Substitutions in a nanobody directed at a Pseudoalteromonas hydroxylase domain

The target is an aspartyl/asparaginyl/proline hydroxylase domain-containing protein from Pseudoalteromonas.

Target sequence: MCYFDGKIRQLTTVPDSIFEPLYKKVQLSSTKWDSINSAKPNNFQCFHSTEHIVFQFPKNLDNHLESYYTHQWENWKMTIQPLIDHVIKVYNYHNGRTARIMLAKLLPHSHIDLHIDQHVSADIPHKIHIPIITNKEVLFIEEDKGFHLSPKIAYEVNNKIMHGVINKSDQARIHLIFDFFDSP

Starting nanobody, numbered sequentially rather than by an antibody scheme: QVQLVESGGGLVQAGGSLRLSCAASGSIFRIYDMGWYRQAPGKQRELVAVIDTDGDTFYADSVEGRSTISSDNAKNTVYLQLSSLKPEDTAVYYCNAEKAILRSGDADFHYWGQGTQVTVSS

The predicted pose of the binder on its target:
Amino acid sequence: MCYFDGKIRQLTTVPDSIFEPLYKKVQLSSTKWDSINSAKPNNFQCFHSTEHIVFQFPKNLDNHLESYYTHQWENWKMTIQPLIDHVIKVYNYHNGRTARIMLAKLLPHSHIDLHIDQHVSADIPHKIHIPIITNKEVLFIEEDKGFHLSPKIAYEVNNKIMHGVINKSDQARIHLIFDFFDSP
Amino acid sequence: QVQLVESGGGLVQAGGSLRLSCAASGSIFRIYDMGWYRQAPGKQRELVAVIDTDGDTFYADSVEGRSTISSDNAKNTVYLQLSSLKPEDTAVYYCNAEKAILRSGDADFHYWGQGTQVTVSS
Repeated sequence: MCYFDGKIRQLTTVPDSIFEPLYKKVQLSSTKWDSINSAKPNNFQCFHSTEHIVFQFPKNLDNHLESYYTHQWENWKMTIQPLIDHVIKVYNYHNGRTARIMLAKLLPHSHIDLHIDQHVSADIPHKIHIPIITNKEVLFIEEDKGFHLSPKIAYEVNNKIMHGVINKSDQARIHLIFDFFDSP
Repeated sequence: QVQLVESGGGLVQAGGSLRLSCAASGSIFRIYDMGWYRQAPGKQRELVAVIDTDGDTFYADSVEGRSTISSDNAKNTVYLQLSSLKPEDTAVYYCNAEKAILRSGDADFHYWGQGTQVTVSS
């Protein structure tokens, strides 16, 4: 499999007919996210900057080839799968598969520390972001450069070099994120 | 670390019933959606049923109307009642615990049991 050795690249634009259904569903879910957080805290002095809804996950972090879909996927697949299908065309792979699919919320005034993804299941797949809700005060950091990722555009990000995210705004940022590879 | 232990599998005739149990270590049902998955030889692991932290249930189409998932919080145990069993239901059945929302600083997203074999003879 070919890996991406740059920082961030734009893959394609997402047509409104495919983007808007997911955008609307994400907006409707924001009340649900808030309700879940307030009604079912881990109860103690947990501090967090990110929240994820996971739709597909590796069975273990050592093998990207073995994954499963969570029950959340049944509720979301009709709005998410069309975006994935549209974006993955740019790779032109014979047997393209996803290994991980999630919605990722970065809370207002929060950040994700600089890191490199170390587990084996992150080594081979392409990591793809589609910004759903964001603003210009949100920067994706790759090594020493910051990038604002715009809605309705799919990006491949290099998770194999130091990276992080800063959200200095009063608004949450939500991306669709998936890991994509050519299956042998 | 959460440990999940399944029991109640075995050999049953087509049309029969079985009740699977999953005993969980610790008090996890407030935090984790509890589910049953199954894997037949040569097939991918697939969802069977889930009971979420609010007690709401979801069933895969293949078992809808033939299965009931329930929990007993006092015993830290989740049950899957299977009825009208078909040979196609033959699989290893796995108990699973998954977080509905994964937050930074949380432990692992999911836990799996080691599985219990269900075999449906014709």

All structures and binding outcomes here are computational estimates, and none has been measured.

Candidate 1. For Arg30Ser in CDR1, the predicted change in binding is an increase over the starting nanobody. The arginine only grazes target Lys40, and the serine makes no stable contact. Removing a positive charge near a lysine may relieve some repulsion. The variant becomes the parent sequence, on which the next substitution is made.

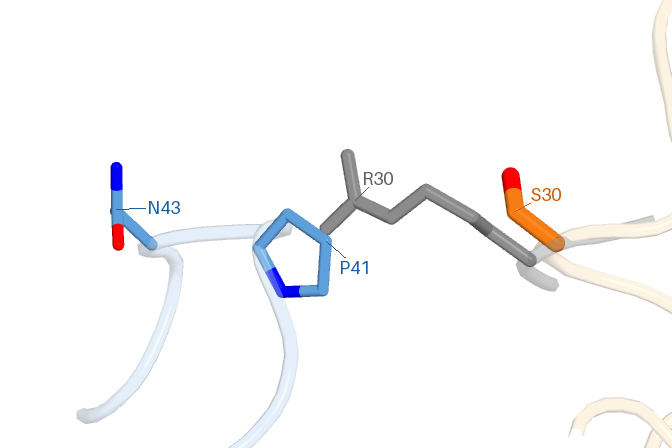
Arg30Ser is shown near target Pro41 and Asn43, with the old side chain in gray, the new one in orange and target residues in blue. The close-ups each come from a single predicted structure, whose polar contacts are dashed; the text counts only contacts that most of the models share.

Candidate 2. With Leu102Phe in CDR3, the modelled grip on the target loosens relative to the parent sequence. Both residues hydrogen-bond to target His52 through their backbone. The phenylalanine adds packing against target Val54 and Phe57, and binder Asp33 gains contact with target His71, so the contacts do not explain the loss. The substitution is dropped.

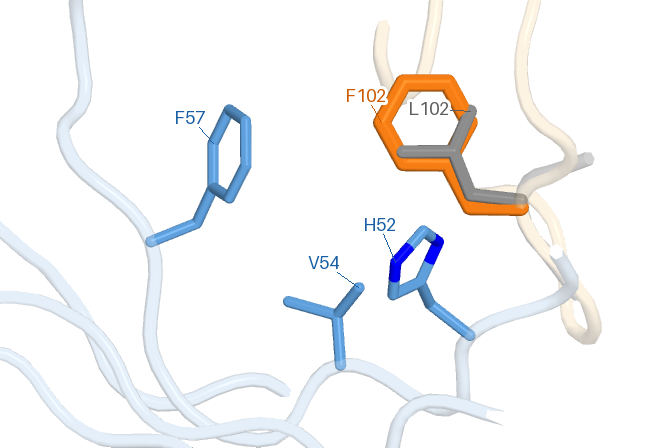
Leu102Phe is shown with target His52, Val54 and Phe57.

Candidate 3. Predicted binding strength for the Ile31Thr variant seems higher than for the parent sequence. This CDR1 position makes no lasting contact with the target as either isoleucine or the more polar threonine, so the interface offers no direct explanation. Thr31 joins Ser30 in the parent sequence.

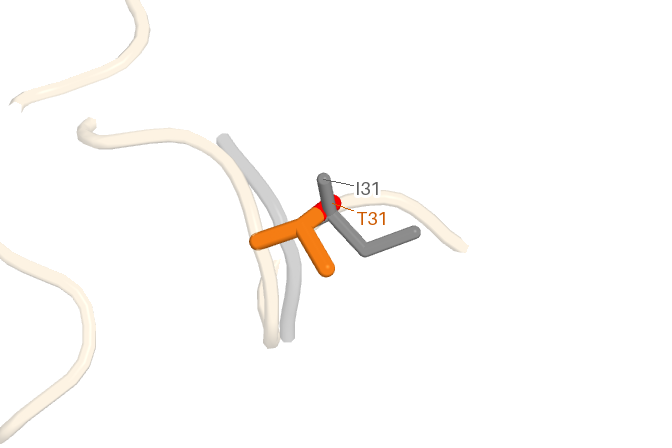
Ile31Thr is shown with no target residue near enough to be drawn.

Candidate 4. Under Arg103Tyr in CDR3, the computed affinity moves downward. The arginine lies against target Ile36 and Glu51 and forms a salt bridge with the latter. Tyrosine hydrogen-bonds to target Asn37 and touches target His48 and Glu51, but has no charge to offer the glutamate, which may account for the decline. Target His71 also changes partners, gaining binder Asp33 while losing packing from binder Tyr37 and hydrogen bonds from binder Asn96 and Glu98. Arg103 stays.

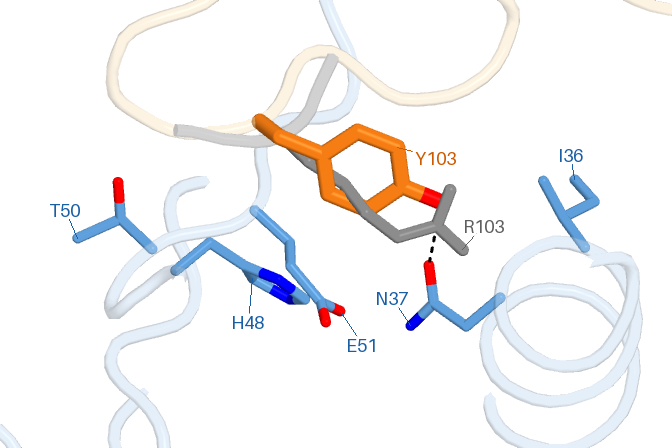
Arg103Tyr is shown with target Ile36, Asn37, His48 and Glu51.

Candidate 5. Ala100Thr, Arg103Leu and Ser104Gly, all in CDR3, together bring predicted binding down against the parent sequence. Thr100 reaches target Ile36, whereas the alanine only brushes the target. Leu103 rests on target His48 and Glu51 without a salt bridge, and Gly104 keeps the backbone pairing with target Thr50 but lacks the serine hydroxyl. Binder Tyr37 loses its hold on target Tyr69 and His71, despite new contacts from binder Asp33 and Gln39. The lost charge and hydroxyl are plausible causes, but cannot be separated here. None of the three is kept.

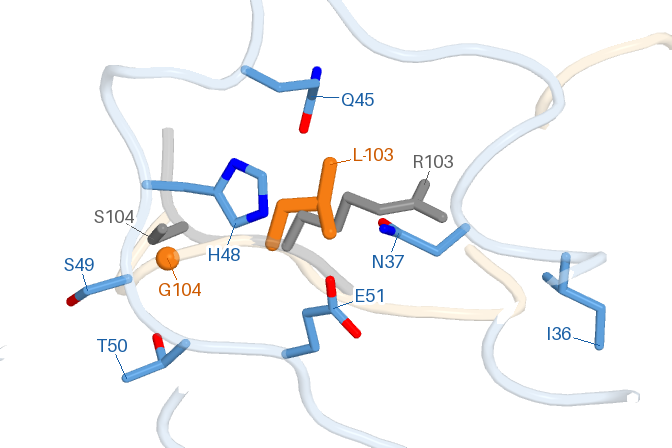
Arg103Leu and Ser104Gly are shown with target His48, Ser49, Thr50 and Glu51.

Candidate 6. The variant combining Val50Thr in CDR2 with Leu102Asn and Phe109Tyr in CDR3 has a far lower predicted affinity than the parent sequence. Thr50 of the binder still meets target His71, and Asn102 preserves the backbone bonds to target His52. Tyr109 remains on target Val54 and Phe57 but leaves target Thr70. Binder Tyr37, Asn96 and Glu98 each lose a contact with target His71. All three substitutions put polar groups on previously nonpolar side chains, which could be costly if those groups are buried without partners, though no single one can be blamed. The parent sequence is unchanged.

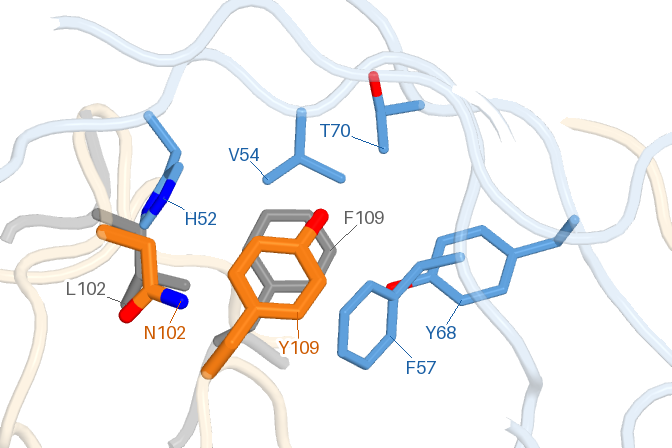
Phe109Tyr and Leu102Asn are shown with target His52, Val54, Phe57, Tyr68 and Thr70.

Candidate 7. For Asp33Arg in CDR1, the computed change in binding is a decrease. The aspartate sits at the edge of target His71 and Gln72, while the longer arginine hydrogen-bonds to the first and lies against the second. Binder Phe58 also reaches target His71. However, framework Tyr37 of the binder loses its packing on that histidine and its hydrogen bonds to the backbone of target Tyr69 and His71. The new contacts appear to displace a more useful arrangement, and Asp33 is retained.

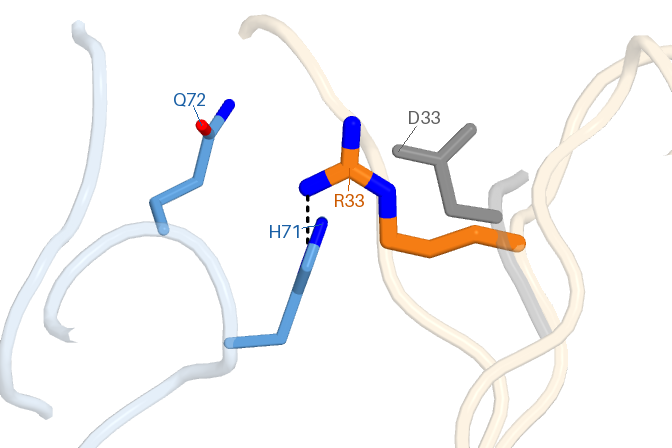
Asp33Arg is shown with target His71 and Gln72.

Candidate 8. With Asn96Arg at the base of CDR3, the predicted grip loosens sharply. The asparagine hydrogen-bonds to target His71, whereas the variant cannot be placed on the target with confidence, so its contacts are unknown. A long, charged side chain probably does not fit where a compact amide meets the histidine. The substitution is discarded.

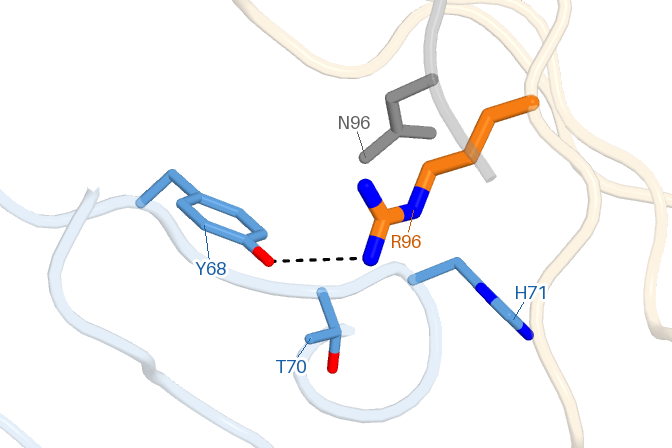
Asn96Arg is shown with target Tyr68, Thr70 and His71.

Candidate 9. Modelled binding strength for the Phe109Trp variant seems about level with the parent sequence. Tryptophan covers target Val54 and Phe57 as phenylalanine does, but no longer touches target Thr70. Binder Gln44 gains a hydrogen bond to the backbone of target Ser67, while binder Glu98, Ile101 and His110 each give up a contact. The hydrophobic patch thus seems to accept a larger aromatic ring without rewarding it. Phe109 remains in the parent sequence.

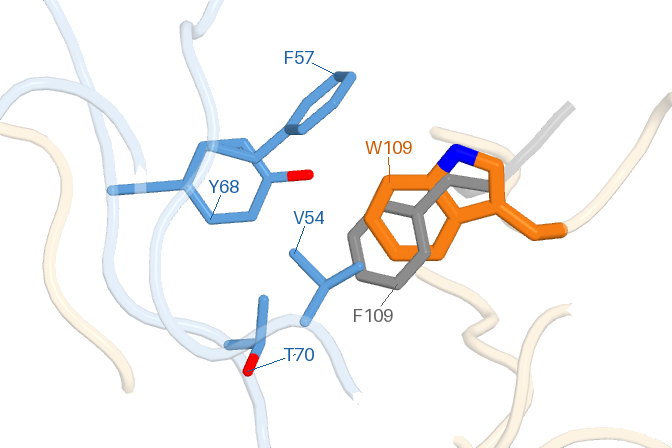
Phe109Trp is shown with target Val54, Phe57, Tyr68 and Thr70.

Candidate 10. Under Gly35Ser in CDR1, the expected affinity moves downward. Either residue makes only marginal contact with target His71, but the surroundings differ. That histidine gains binder Asp33 and loses contacts with binder Tyr37, Asn96 and Glu98, while the backbone of binder Ala100 bonds to target Gln72. Even a small side chain may take up room that the histidine needs. Gly35 is kept.

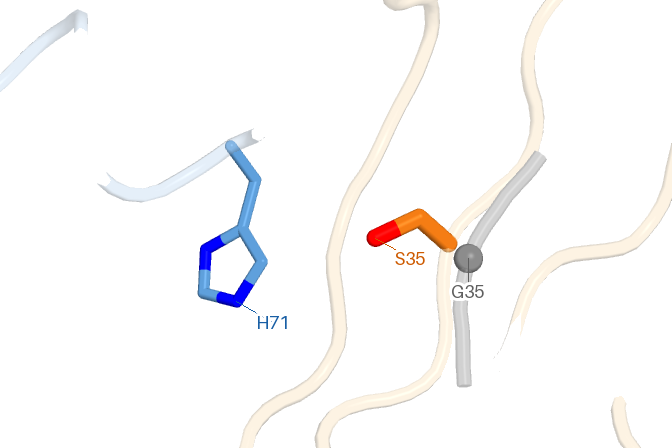
Gly35Ser is shown with target His71.

Candidate 11. Asp33Phe in CDR1, with Ala100Gly and Leu102Tyr in CDR3, takes predicted binding far below that of the parent sequence. Phe33 presses against target His71, Gly100 makes a backbone hydrogen bond to target Gln72, and Tyr102 maintains the backbone bonds to target His52. Binder Tyr37 and Asn96 both lose contacts with target His71. A bulky residue at binder position 33 and an aromatic one at 102 each fare worse alone, so both may contribute, but their shares are unresolved. The set is not carried forward.

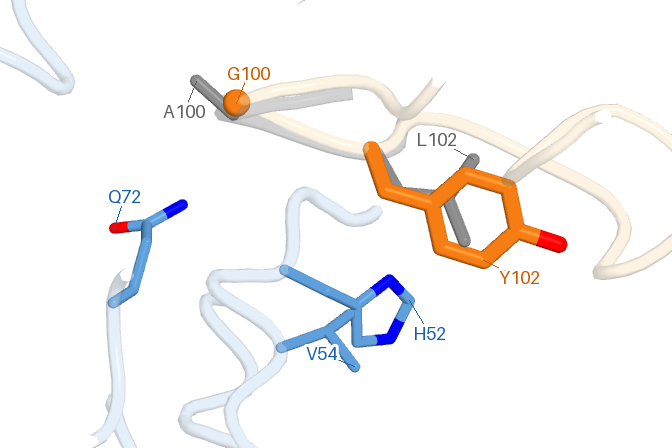
Leu102Tyr and Ala100Gly are shown with target His52, Val54 and Gln72.

Candidate 12. The Ser104Leu variant has a much lower computed affinity than the parent sequence. The CDR3 serine bonds to target Thr50 through both its backbone and its hydroxyl, and leucine keeps only the backbone bonds. Further away, target His71 trades contacts with binder Tyr37, Asn96 and Glu98 for contacts with binder Asp33. A small hydrogen-bonding side chain apparently suits this strand edge better than a bulky nonpolar one. Ser104 stays.

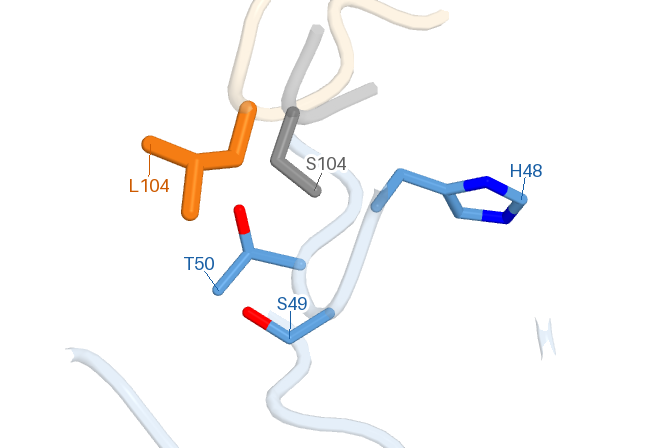
Ser104Leu is shown with target His48, Ser49 and Thr50.

Candidate 13. For Gly35Tyr, the predicted change in binding is a large decrease. The glycine lies just within reach of target His71, and with tyrosine no reliable complex is obtained. Since serine is already unfavorable here and a ring is more so, a shortage of space is the likely reason. The parent sequence keeps its glycine.

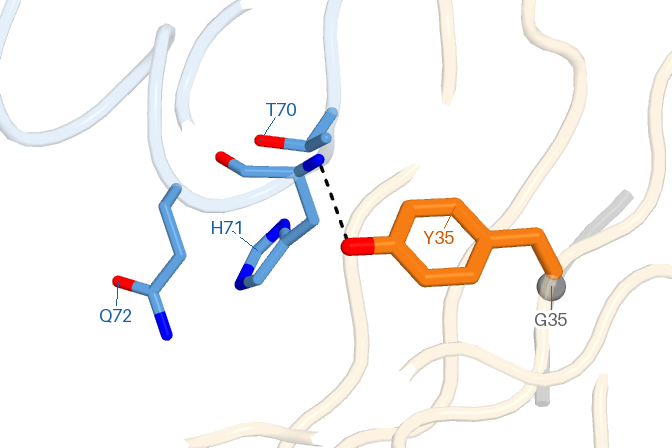
Gly35Tyr is shown with target Thr70, His71 and Gln72.

Candidate 14. With Arg103Asn, the modelled grip on the target loosens. The short, neutral asparagine touches only target His48, giving up the arginine's packing on target Ile36 and Glu51 and its salt bridge. Neighboring binder Ser104 also loses a hydrogen bond to the backbone of target Thr50. Polarity without length or positive charge seems insufficient at this position, and the substitution is set aside.

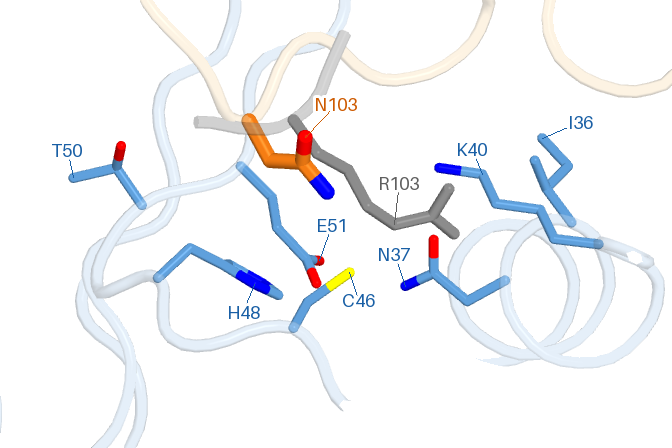
Arg103Asn is shown with target Ile36, His48, Thr50 and Glu51.

Candidate 15. For the variant with Phe58Tyr in CDR2 and Arg103Leu and Phe109Gly in CDR3, predicted binding strength seems far lower than for the parent sequence. No dependable binding orientation emerges. In the parent sequence, Phe58 rests on target Glu74, Arg103 pairs with target Glu51, and Phe109 covers target Val54, Phe57 and Thr70. Removing both a charge and an aromatic ring could leave CDR3 poorly anchored, although the individual effects are unknown. All three are dropped.

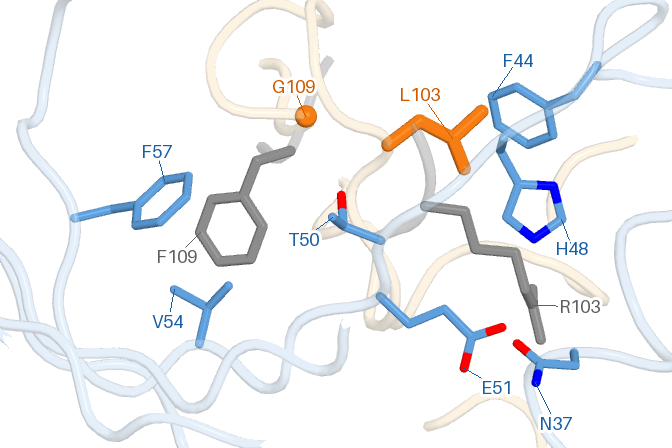
Arg103Leu and Phe109Gly are shown with target His48, Glu51, Val54 and Phe57.

Candidate 16. Under Arg103Lys, the computed affinity does not move appreciably. Lysine lies against target Asn37 and His48, comes close to the like charge of target Lys40, and makes no salt bridge with target Glu51. That particular bridge therefore appears dispensable. Because tyrosine and asparagine both fare worse, a long, positively charged side chain may be what matters. Arg103 is retained.

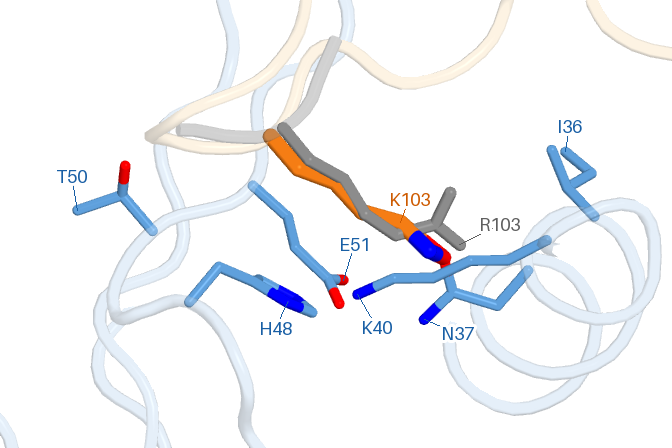
Arg103Lys is shown with target Asn37, Lys40, His48 and Glu51.

Candidate 17. Asp56Glu in CDR2, with Asp108Ala and His110Val in CDR3, brings predicted binding up against the parent sequence. Binder positions 56 and 108 make no persistent target contact before or after. His110 packs against target Phe57, Lys59 and Tyr68 and hydrogen-bonds to the last two, whereas valine keeps only the contact with target Phe57. Binder Glu98 and Ile101 also lose one contact each. The contacts do not account for the gain, and no single substitution can be credited. All three enter the parent sequence.

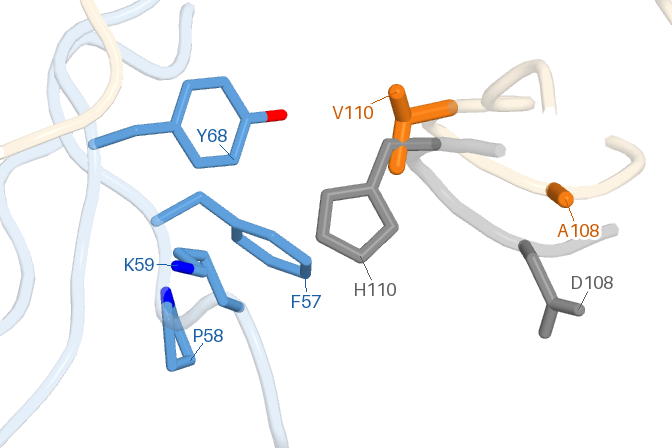
His110Val and Asp108Ala are shown with target Phe57, Pro58, Lys59 and Tyr68.

Candidate 18. The variant carrying Met34Phe in CDR1 with Asn96Lys and Phe109Ile in CDR3 has a far lower expected affinity than the parent sequence. Its placement on the target is too uncertain to yield contacts. In the parent sequence, Met34 skims target His71, Asn96 hydrogen-bonds to it, and Phe109 covers target Val54, Phe57 and Thr70. Lys96 resembles the unfavorable arginine at that position and is a plausible contributor, but it is not tested alone. The set is discarded.

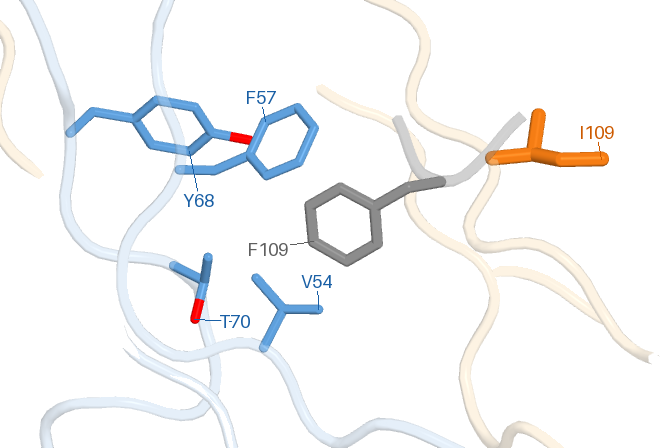
Phe109Ile is shown with target Val54, Phe57, Tyr68 and Thr70, with the variant superimposed on the pose of the parent sequence.

The best design overall is candidate 17, which carries Arg30Ser, Ile31Thr, Asp56Glu, Asp108Ala and His110Val. It is predicted to bind far better than the starting nanobody, and its interface is modelled with confidence.

Final sequence: QVQLVESGGGLVQAGGSLRLSCAASGSIFSTYDMGWYRQAPGKQRELVAVIDTDGETFYADSVEGRSTISSDNAKNTVYLQLSSLKPEDTAVYYCNAEKAILRSGDAAFVYWGQGTQVTVSS

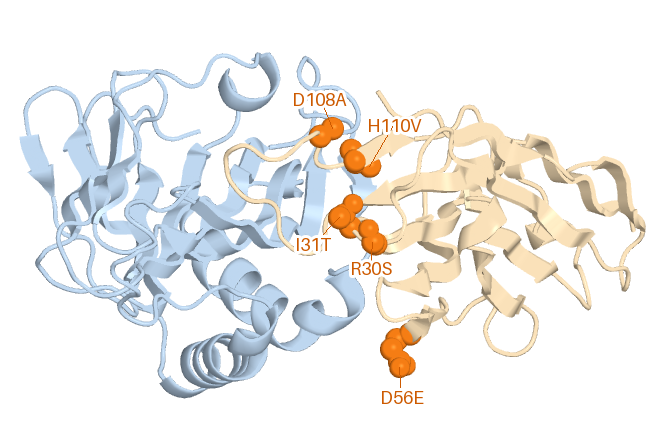
The final complex is shown with the target in pale blue, the binder in pale orange and the side chains that differ from the start as orange spheres.

The predictions favor a binder that encloses target His71 without crowding it. Binder Tyr37, Leu47, Val50 and Glu98 lie against this histidine, the compact Asn96 hydrogen-bonds to it, and Gly35 appears to leave it room. Every candidate seen to lose the packing of binder Tyr37 on the histidine fares worse. Around this center, binder Tyr37 and Trp112 contact target Tyr68, and binder Phe58 contacts target Glu74.

Along the target strand from Thr50 to Val54, the predictions favor backbone pairing by CDR3, with leucine rather than phenylalanine at binder position 102, arginine or lysine at 103 and the small, polar serine at 104. Binder Ile101 adds packing on target Lys32, Trp33 and Glu51. The hydrophobic patch at target Val54 and Phe57 suits phenylalanine or tryptophan at binder position 109, and valine at 110 is compatible with it.

The modelled gains come from substitutions at peripheral positions, in one case combined with His110Val, and none adds a stable contact at the substituted site. The predictions argue against a side chain at binder position 35, long or bulky residues at 33, 96 and 104, and loss of the positive charge at 103.